Scientist: How does a small helical binder grip a surface where greasy methionine, valine and phenylalanine side chains lie among charged arginines? The target is a PilZ domain-containing protein from Candidatus Omnitrophota: MSQKVERRKYPRIRDENISIKLSGDGFDTITQSLDVSASGIYCKVDRPIPVMSRVQLVLSLPGKPNASHPITMNIDGVVVREHPVKKDGRVQYYDVAIFFNMLMPKERKSLIQYINSRVE

The starting minibinder is: HESEEEFEEMKKKIRELLEEMREHMDEEDFEDLKNAVESYFKRAKKLSDLYELLDTLKRIYKNAAF

Computed backbone of the complex, before any changes:
Amino acid sequence: MSQKVERRKYPRIRDENISIKLSGDGFDTITQSLDVSASGIYCKVDRPIPVMSRVQLVLSLPGKPNASHPITMNIDGVVVREHPVKKDGRVQYYDVAIFFNMLMPKERKSLIQYINSRVE
Amino acid sequence: HESEEEFEEMKKKIRELLEEMREHMDEEDFEDLKNAVESYFKRAKKLSDLYELLDTLKRIYKNAAF
Repeated sequence: MSQKVERRKYPRIRDENISIKLSGDGFDTITQSLDVSASGIYCKVDRPIPVMSRVQLVLSLPGKPNASHPITMNIDGVVVREHPVKKDGRVQYYDVAIFFNMLMPKERKSLIQYINSRVE
Repeated sequence: HESEEEFEEMKKKIRELLEEMREHMDEEDFEDLKNAVESYFKRAKKLSDLYELLDTLKRIYKNAAF
């Protein structure tokens, strides 16, 4: 089937439809996902956030077309990569990668189900 | 009372945990985490900073391993 190149425990999808409320010590911002997996999320932020900072995420996963409400979950995470993206020598935004470090079993199951529905 | 020896011993403990975590994550994710930890070591000024880092890594490990 696939070669051994795929080592991920959970699939990672490009999905820009997840709303993220990201908060930490002295900041609170809202953004959208770029990539998501059961282990972490990649997004853009409008301020620097030092690596190894602990953050709180409130994810809003869109529901099915017939579903009336999105699925909301609260996740503790940590920033593991922060990369300034520049234009004309000025920082436009920061690309950040966040690992989830506290994900309750029910939330993990919901996130995996969401991701799997998008991989098909 | 904090000492240089205690500080370096805690860094060693953290690096050992990090190497154990390698088996439970994608290589790219591990490299991101490793680089973040080493960057944090450059900023850490006191032992409590390292205890906080260790606690964070243990939480990530629980999530990645299970």

Colleague: It has to cover the nonpolar patch while giving the charges partners. The binder's second and third helices lie over the target's Val51, Met52, Val78, Val80 and Phe99, and its acidic residues meet the target's Arg8, Arg12, Arg54 and Arg81. All structures and outcomes here are computed, and none has been checked by measurement.

Scientist: What happens with aspartate in place of the binder's Glu28 and glutamine in place of Ala36?

Colleague: That variant ranks far lower, with no reliable binding arrangement. Glu28 pairs with the target's Arg8, and Ala36 nestles against its Val51, Met52 and Val80. A polar amide may suit that greasy spot poorly, though either substitution could be responsible.

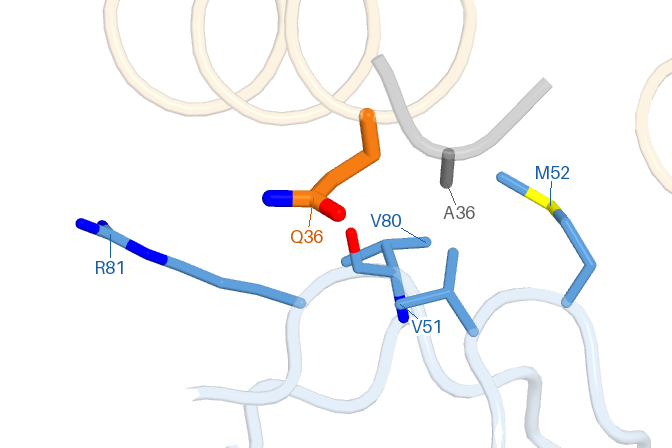
Glutamine in place of Ala36 with the target's Val51, Met52 and Val80; in close-ups, old side chains are gray, new ones orange and target residues blue. Dashes in these pictures mark polar contacts in a single prediction; a bond that most other predictions lack is treated as absent in the text.

Scientist: And phenylalanine in place of Asp32, with serine in place of Ala36?

Colleague: It comes out far behind in the prediction, again without a trustworthy pose. Phenylalanine cannot reproduce Asp32's salt bridge to the target's Arg81, and serine brings a hydroxyl to a nonpolar patch. Both are plausible costs.

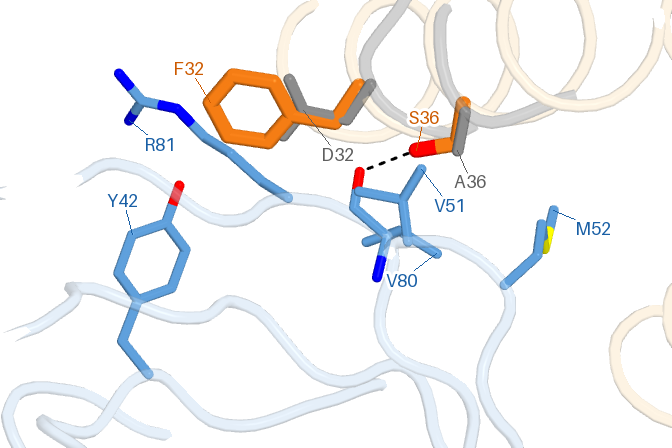
Phenylalanine in place of Asp32 and serine in place of Ala36, with the target's Met52, Val80 and Arg81.

Scientist: What about alanine in place of Asp32 and glutamate in place of Asp55?

Colleague: The modelled interaction gets weaker. Ala32 still touches the target's Arg81, but without a charge. Glu55 drops the salt bridge to the target's Arg54, and the binder's Thr56 loses its hydrogen bond there too. Keeping a negative charge apparently does not guarantee the pairing.

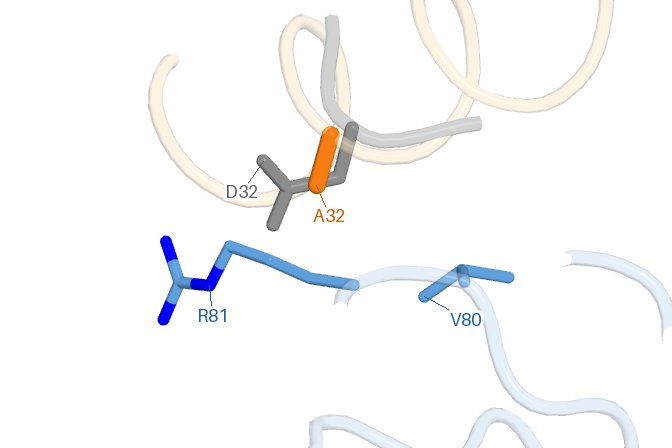
Alanine in place of Asp32, with the target's Val80 and Arg81.

Scientist: Take tryptophan in place of Asp26 and glutamine in place of Asn63.

Colleague: The pair is predicted to be tolerated, ranking about level, and is not kept. Trp26 trades the target's Arg8 for contacts with Lys9 and the Tyr10 backbone. Gln63 gives up a hydrogen bond to the target's Phe100 backbone, keeps those to Arg108, and rests against Asn101 and Leu103. Gains and losses may cancel.

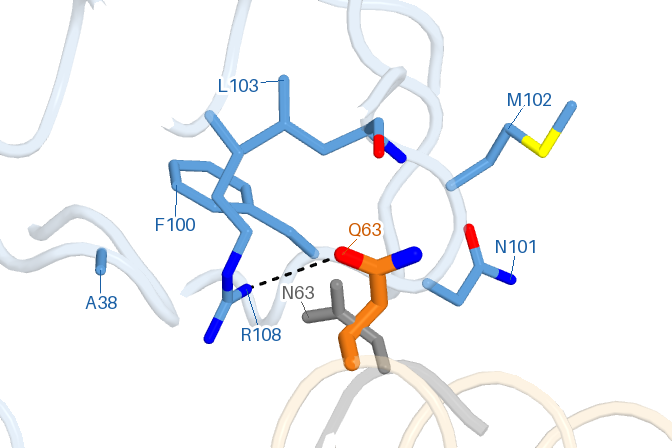
Glutamine in place of Asn63, with the target's Phe100, Asn101, Leu103 and Arg108.

Scientist: How about lysine in place of Arg59 and leucine in place of Ile60?

Colleague: This ranks higher and becomes the current lead. Leu60 keeps the target's Val78 and Asn101 and adds Phe99, while the binder's Leu33 switches from Phe99 to Met52. Lys59 adds contact with the target's Met102, though it still sits near the like-charged Arg54. Fuller packing probably helps, but the two share the credit.

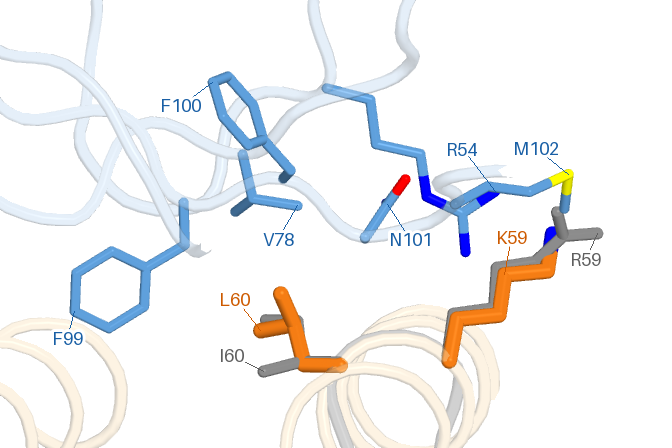
Lysine in place of Arg59 and leucine in place of Ile60, with the target's Arg54, Val78, Phe99 and Met102.

Scientist: Suppose that lead gets proline in place of Glu28 and leucine in place of Ala36?

Colleague: They are predicted to weaken binding greatly. Leu36 touches the same target residues as alanine, but the binder shifts, losing hydrogen bonds from its Arg43 to the target's Val51 backbone and from Thr56 to Arg54. The added bulk may displace the helix, or proline, which only grazes the target's Arg12, may distort it.

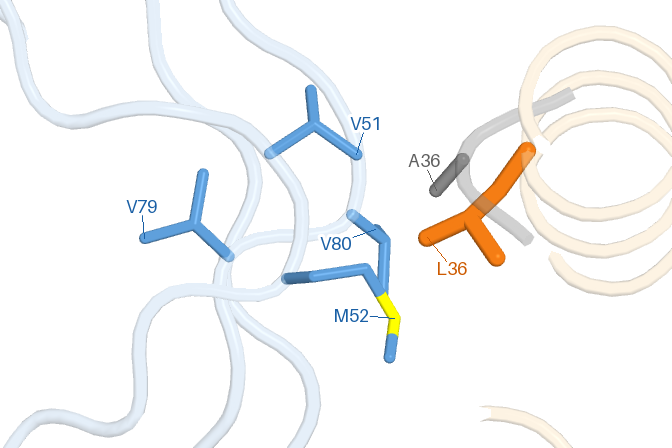
Leucine in place of Ala36, with the target's Val51, Met52 and Val80.

Scientist: Isoleucine in place of Leu33, and phenylalanine in place of Leu53?

Colleague: That ranks far lower. Ile33 contacts the target's Phe99 instead of Met52, Phe53 stays on Met52, and the binder's Ala36 loses the target's Val51. Such small rearrangements don't readily explain so large a drop.

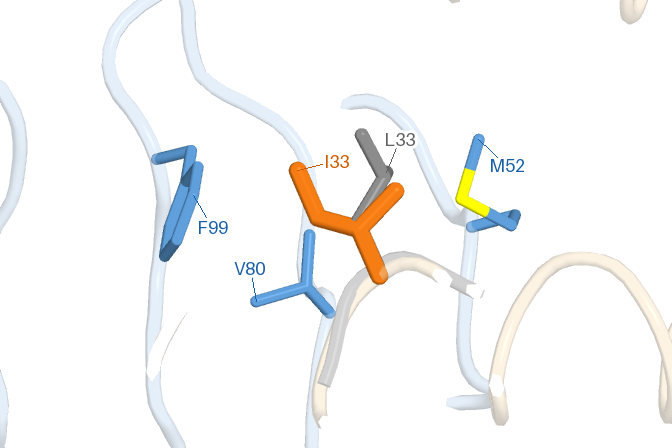
Isoleucine in place of Leu33, with the target's Met52, Val80 and Phe99.

Scientist: What do valine in place of Ala36 and glutamate in place of Asn63 do?

Colleague: The modelled interaction gets much weaker. Glu63 forms a salt bridge with the target's Arg108, but in a shifted pose where Val36 holds only Val51 and the binder's Asp29 leaves Arg12 and Phe99. The new ion pair seemingly cannot repay those losses.

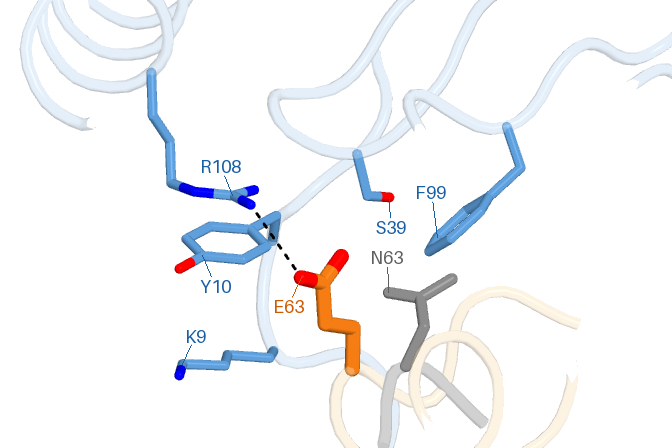
Glutamate in place of Asn63, with the target's Lys9, Tyr10, Phe99 and Arg108, the old binder laid onto the new pose.

Scientist: And aspartate in place of Ser39 with serine in place of Leu60?

Colleague: These are predicted to be very damaging. Ser60 only brushes the target's Val78, Phe99 and Asn101, which leucine covers, and Asp39 loses serine's faint touch on Val51. The missing nonpolar bulk is the likelier cause.

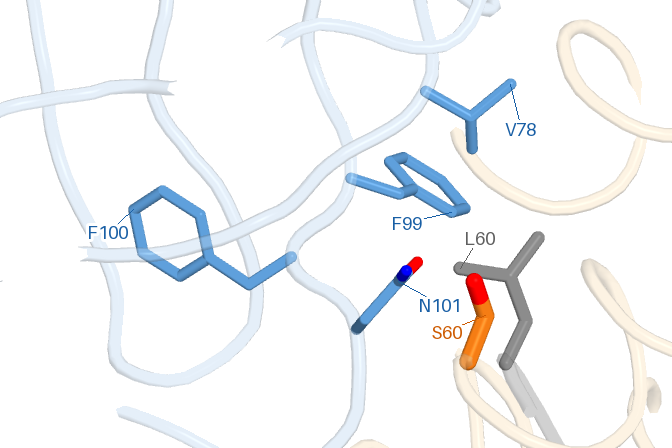
Serine in place of Leu60, with the target's Val78, Phe99 and Asn101.

Scientist: Consider phenylalanine in place of Met25 and glutamine in place of Asn63.

Colleague: This comes out ahead in the prediction and is now the current lead. Phe25 lies against the target's Phe99, which methionine hardly reaches. Gln63 hydrogen-bonds to the target's Leu103 backbone instead of Phe100 and Arg108. The same glutamine brings no net gain alongside Trp26, which hints at the aromatic contact without isolating it.

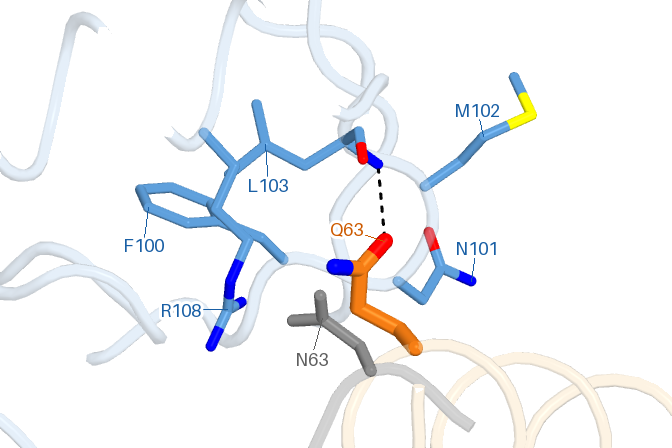
Glutamine in place of Asn63, with the target's Phe100, Asn101, Leu103 and Arg108.

Scientist: What about tryptophan in place of Glu27 and tyrosine in place of Leu33?

Colleague: The variant falls far behind in the prediction. Neither residue at binder position 27 holds the target. Tyr33 presses on the target's Val80 and the pose moves, pulling the binder's Phe25 and Asp29 off Phe99 and breaking the Arg12 salt bridge. Leucine's light contacts may reflect a space that a ring overfills.

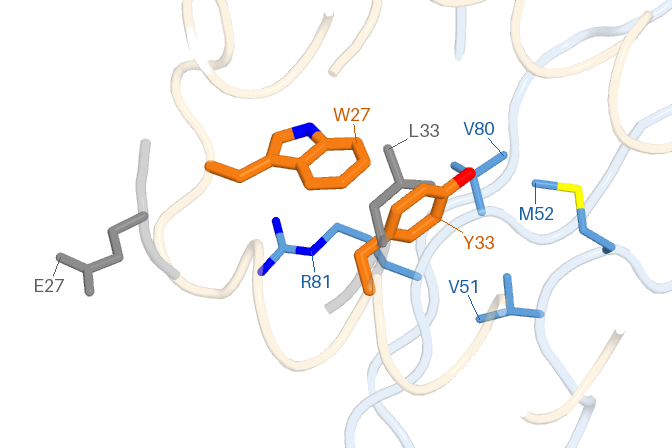
Tryptophan in place of Glu27 and tyrosine in place of Leu33, with the target's Met52, Val80 and Arg81, the old binder laid onto the new pose.

Scientist: Glutamine in place of Asp55, with lysine in place of Leu60?

Colleague: Together they are predicted to weaken binding sharply. Gln55 loses the salt bridge to the target's Arg54. In the shifted pose, Lys60 leaves the target's Val78 and Phe99, touching Asn101 and Met102, as might be expected of a charge avoiding a greasy surface.

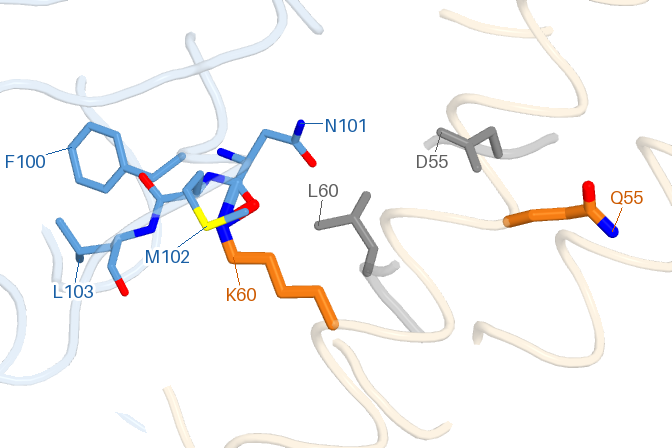
Glutamine in place of Asp55 and lysine in place of Leu60, with the target's Asn101 and Met102, the old binder laid onto the new pose.

Scientist: How do proline in place of Glu23 and aspartate in place of Glu52 fare?

Colleague: They rank about the same, and the current lead stays. Pro23 loses a backbone hydrogen bond to the target's Lys9, while Asp52 just reaches its Arg54. Both binder positions seem peripheral.

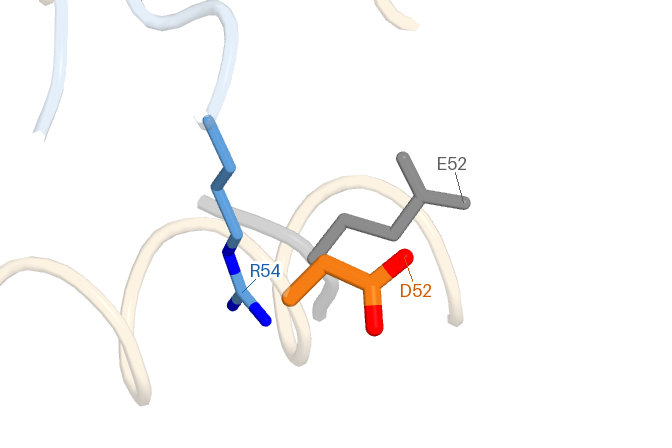
Aspartate in place of the binder's Glu52, with the target's Arg54.

Scientist: And leucine in place of Phe25 with isoleucine in place of Leu60?

Colleague: That ranks far lower. Both keep their target partners, including Phe99, although the binder's Ala36 loses Val51. The contacts explain little here; side-chain shape may matter even when the neighbours stay the same.

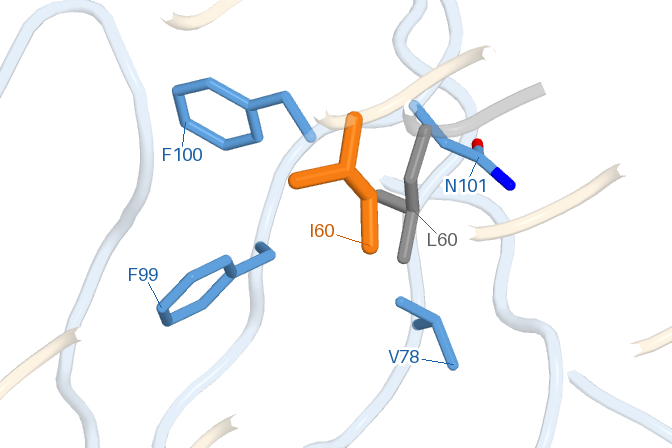
Isoleucine in place of Leu60, with the target's Val78, Phe99 and Asn101.

Scientist: What follows from asparagine in place of Leu53 and glutamine in place of Phe66?

Colleague: The pair is predicted to be advantageous and joins the current lead. Phe66 has no lasting target contact, whereas the Gln66 backbone hydrogen-bonds to the target's Lys9. Asn53 largely withdraws from the target's Met52, and the binder's Val37 now meets it. Either change could supply the gain.

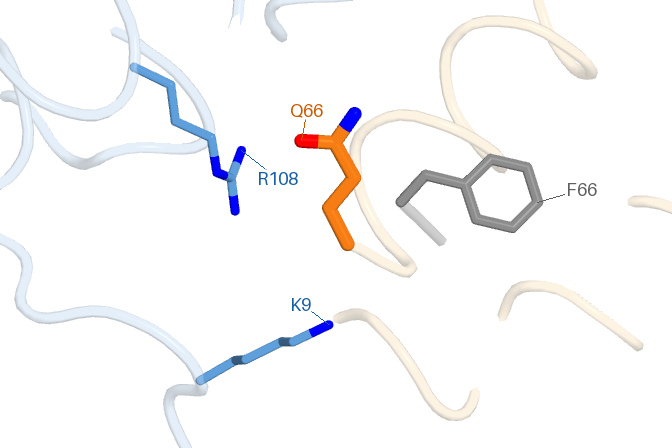
Glutamine in place of Phe66, with the target's Lys9 and Arg108.

Scientist: Take lysine in place of Leu33 and aspartate in place of Glu52.

Colleague: It comes out far behind in the prediction, with no dependable pose. Asp52, at the edge by the target's Arg54, is tolerated in an earlier variant. Suspicion therefore falls on Lys33, which puts a charge where leucine borders the target's Met52, Val80 and Phe99.

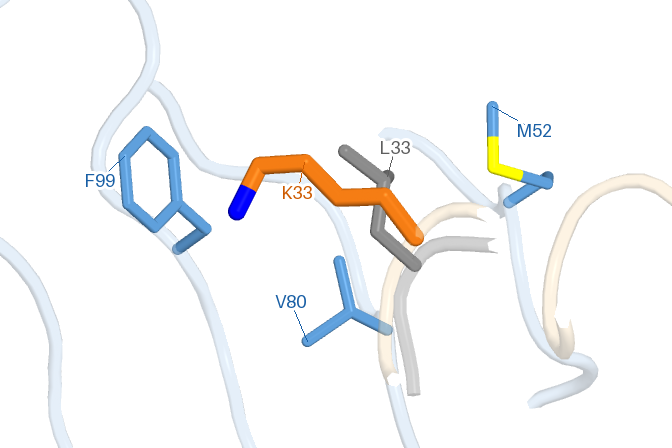
Lysine in place of Leu33, with the target's Met52, Val80 and Phe99.

Scientist: How about phenylalanine in place of Ala36 and serine in place of Asp55?

Colleague: The modelled interaction gets weaker, so the current lead stands. Phe36 keeps alanine's target partners, but the binder's Val37 loses Met52 and Arg43 loses the Val51 backbone. Ser55 gives up the target's Arg54. The drop is milder than in variants with smaller replacements for Ala36, so size alone cannot explain that position.

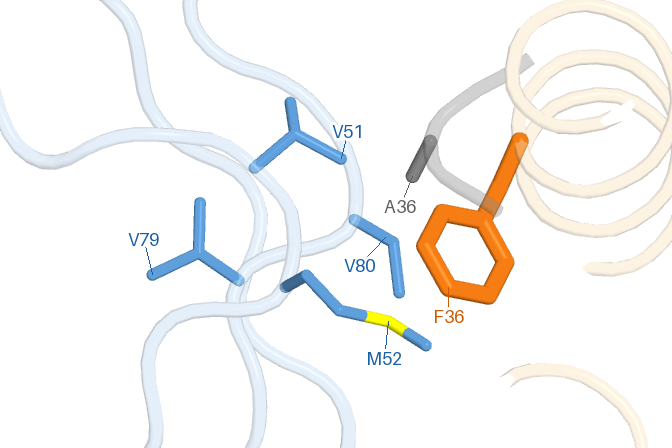
Phenylalanine in place of Ala36, with the target's Val51, Met52 and Val80.

Scientist: Which design comes out best overall?

Colleague: The one carrying Phe25, Asn53, Lys59, Leu60, Gln63 and Gln66. It ranks far higher than the start, with a confidently predicted interface: HESEEEFEEMKKKIRELLEEMREHFDEEDFEDLKNAVESYFKRAKKLSDLYENLDTLKKLYKQAAQ

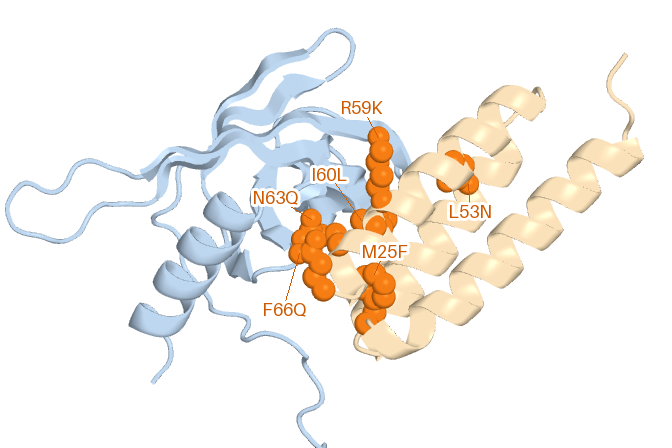
The whole final complex, with the target pale blue, the binder pale orange and side chains that differ from the start as orange spheres.

Scientist: So what does this target want from a binder?

Colleague: The predictions favor a closely fitted nonpolar centre, though paired substitutions make each preference an inference. That means the binder's small Ala36 against the target's Val51, Met52 and Val80, Leu60 over Val78 and Phe99, an aromatic Phe25 on Phe99, and Val37, Tyr40 and Thr56 around Met52. Leucine at 33 appears worth keeping despite its light contact.

Around that centre, they favor aspartates at binder positions 29, 32 and 55, facing the target's Arg12, Arg81 and Arg54. Hydrogen bonds from the binder's Arg43, Thr56 and Gln63 and from its tail backbone complete the rim. They disfavor replacing Ala36, putting polar or charged groups at 33 or 60, exchanging those leucines for isoleucine, and giving up the salt bridges to Arg54 and Arg81.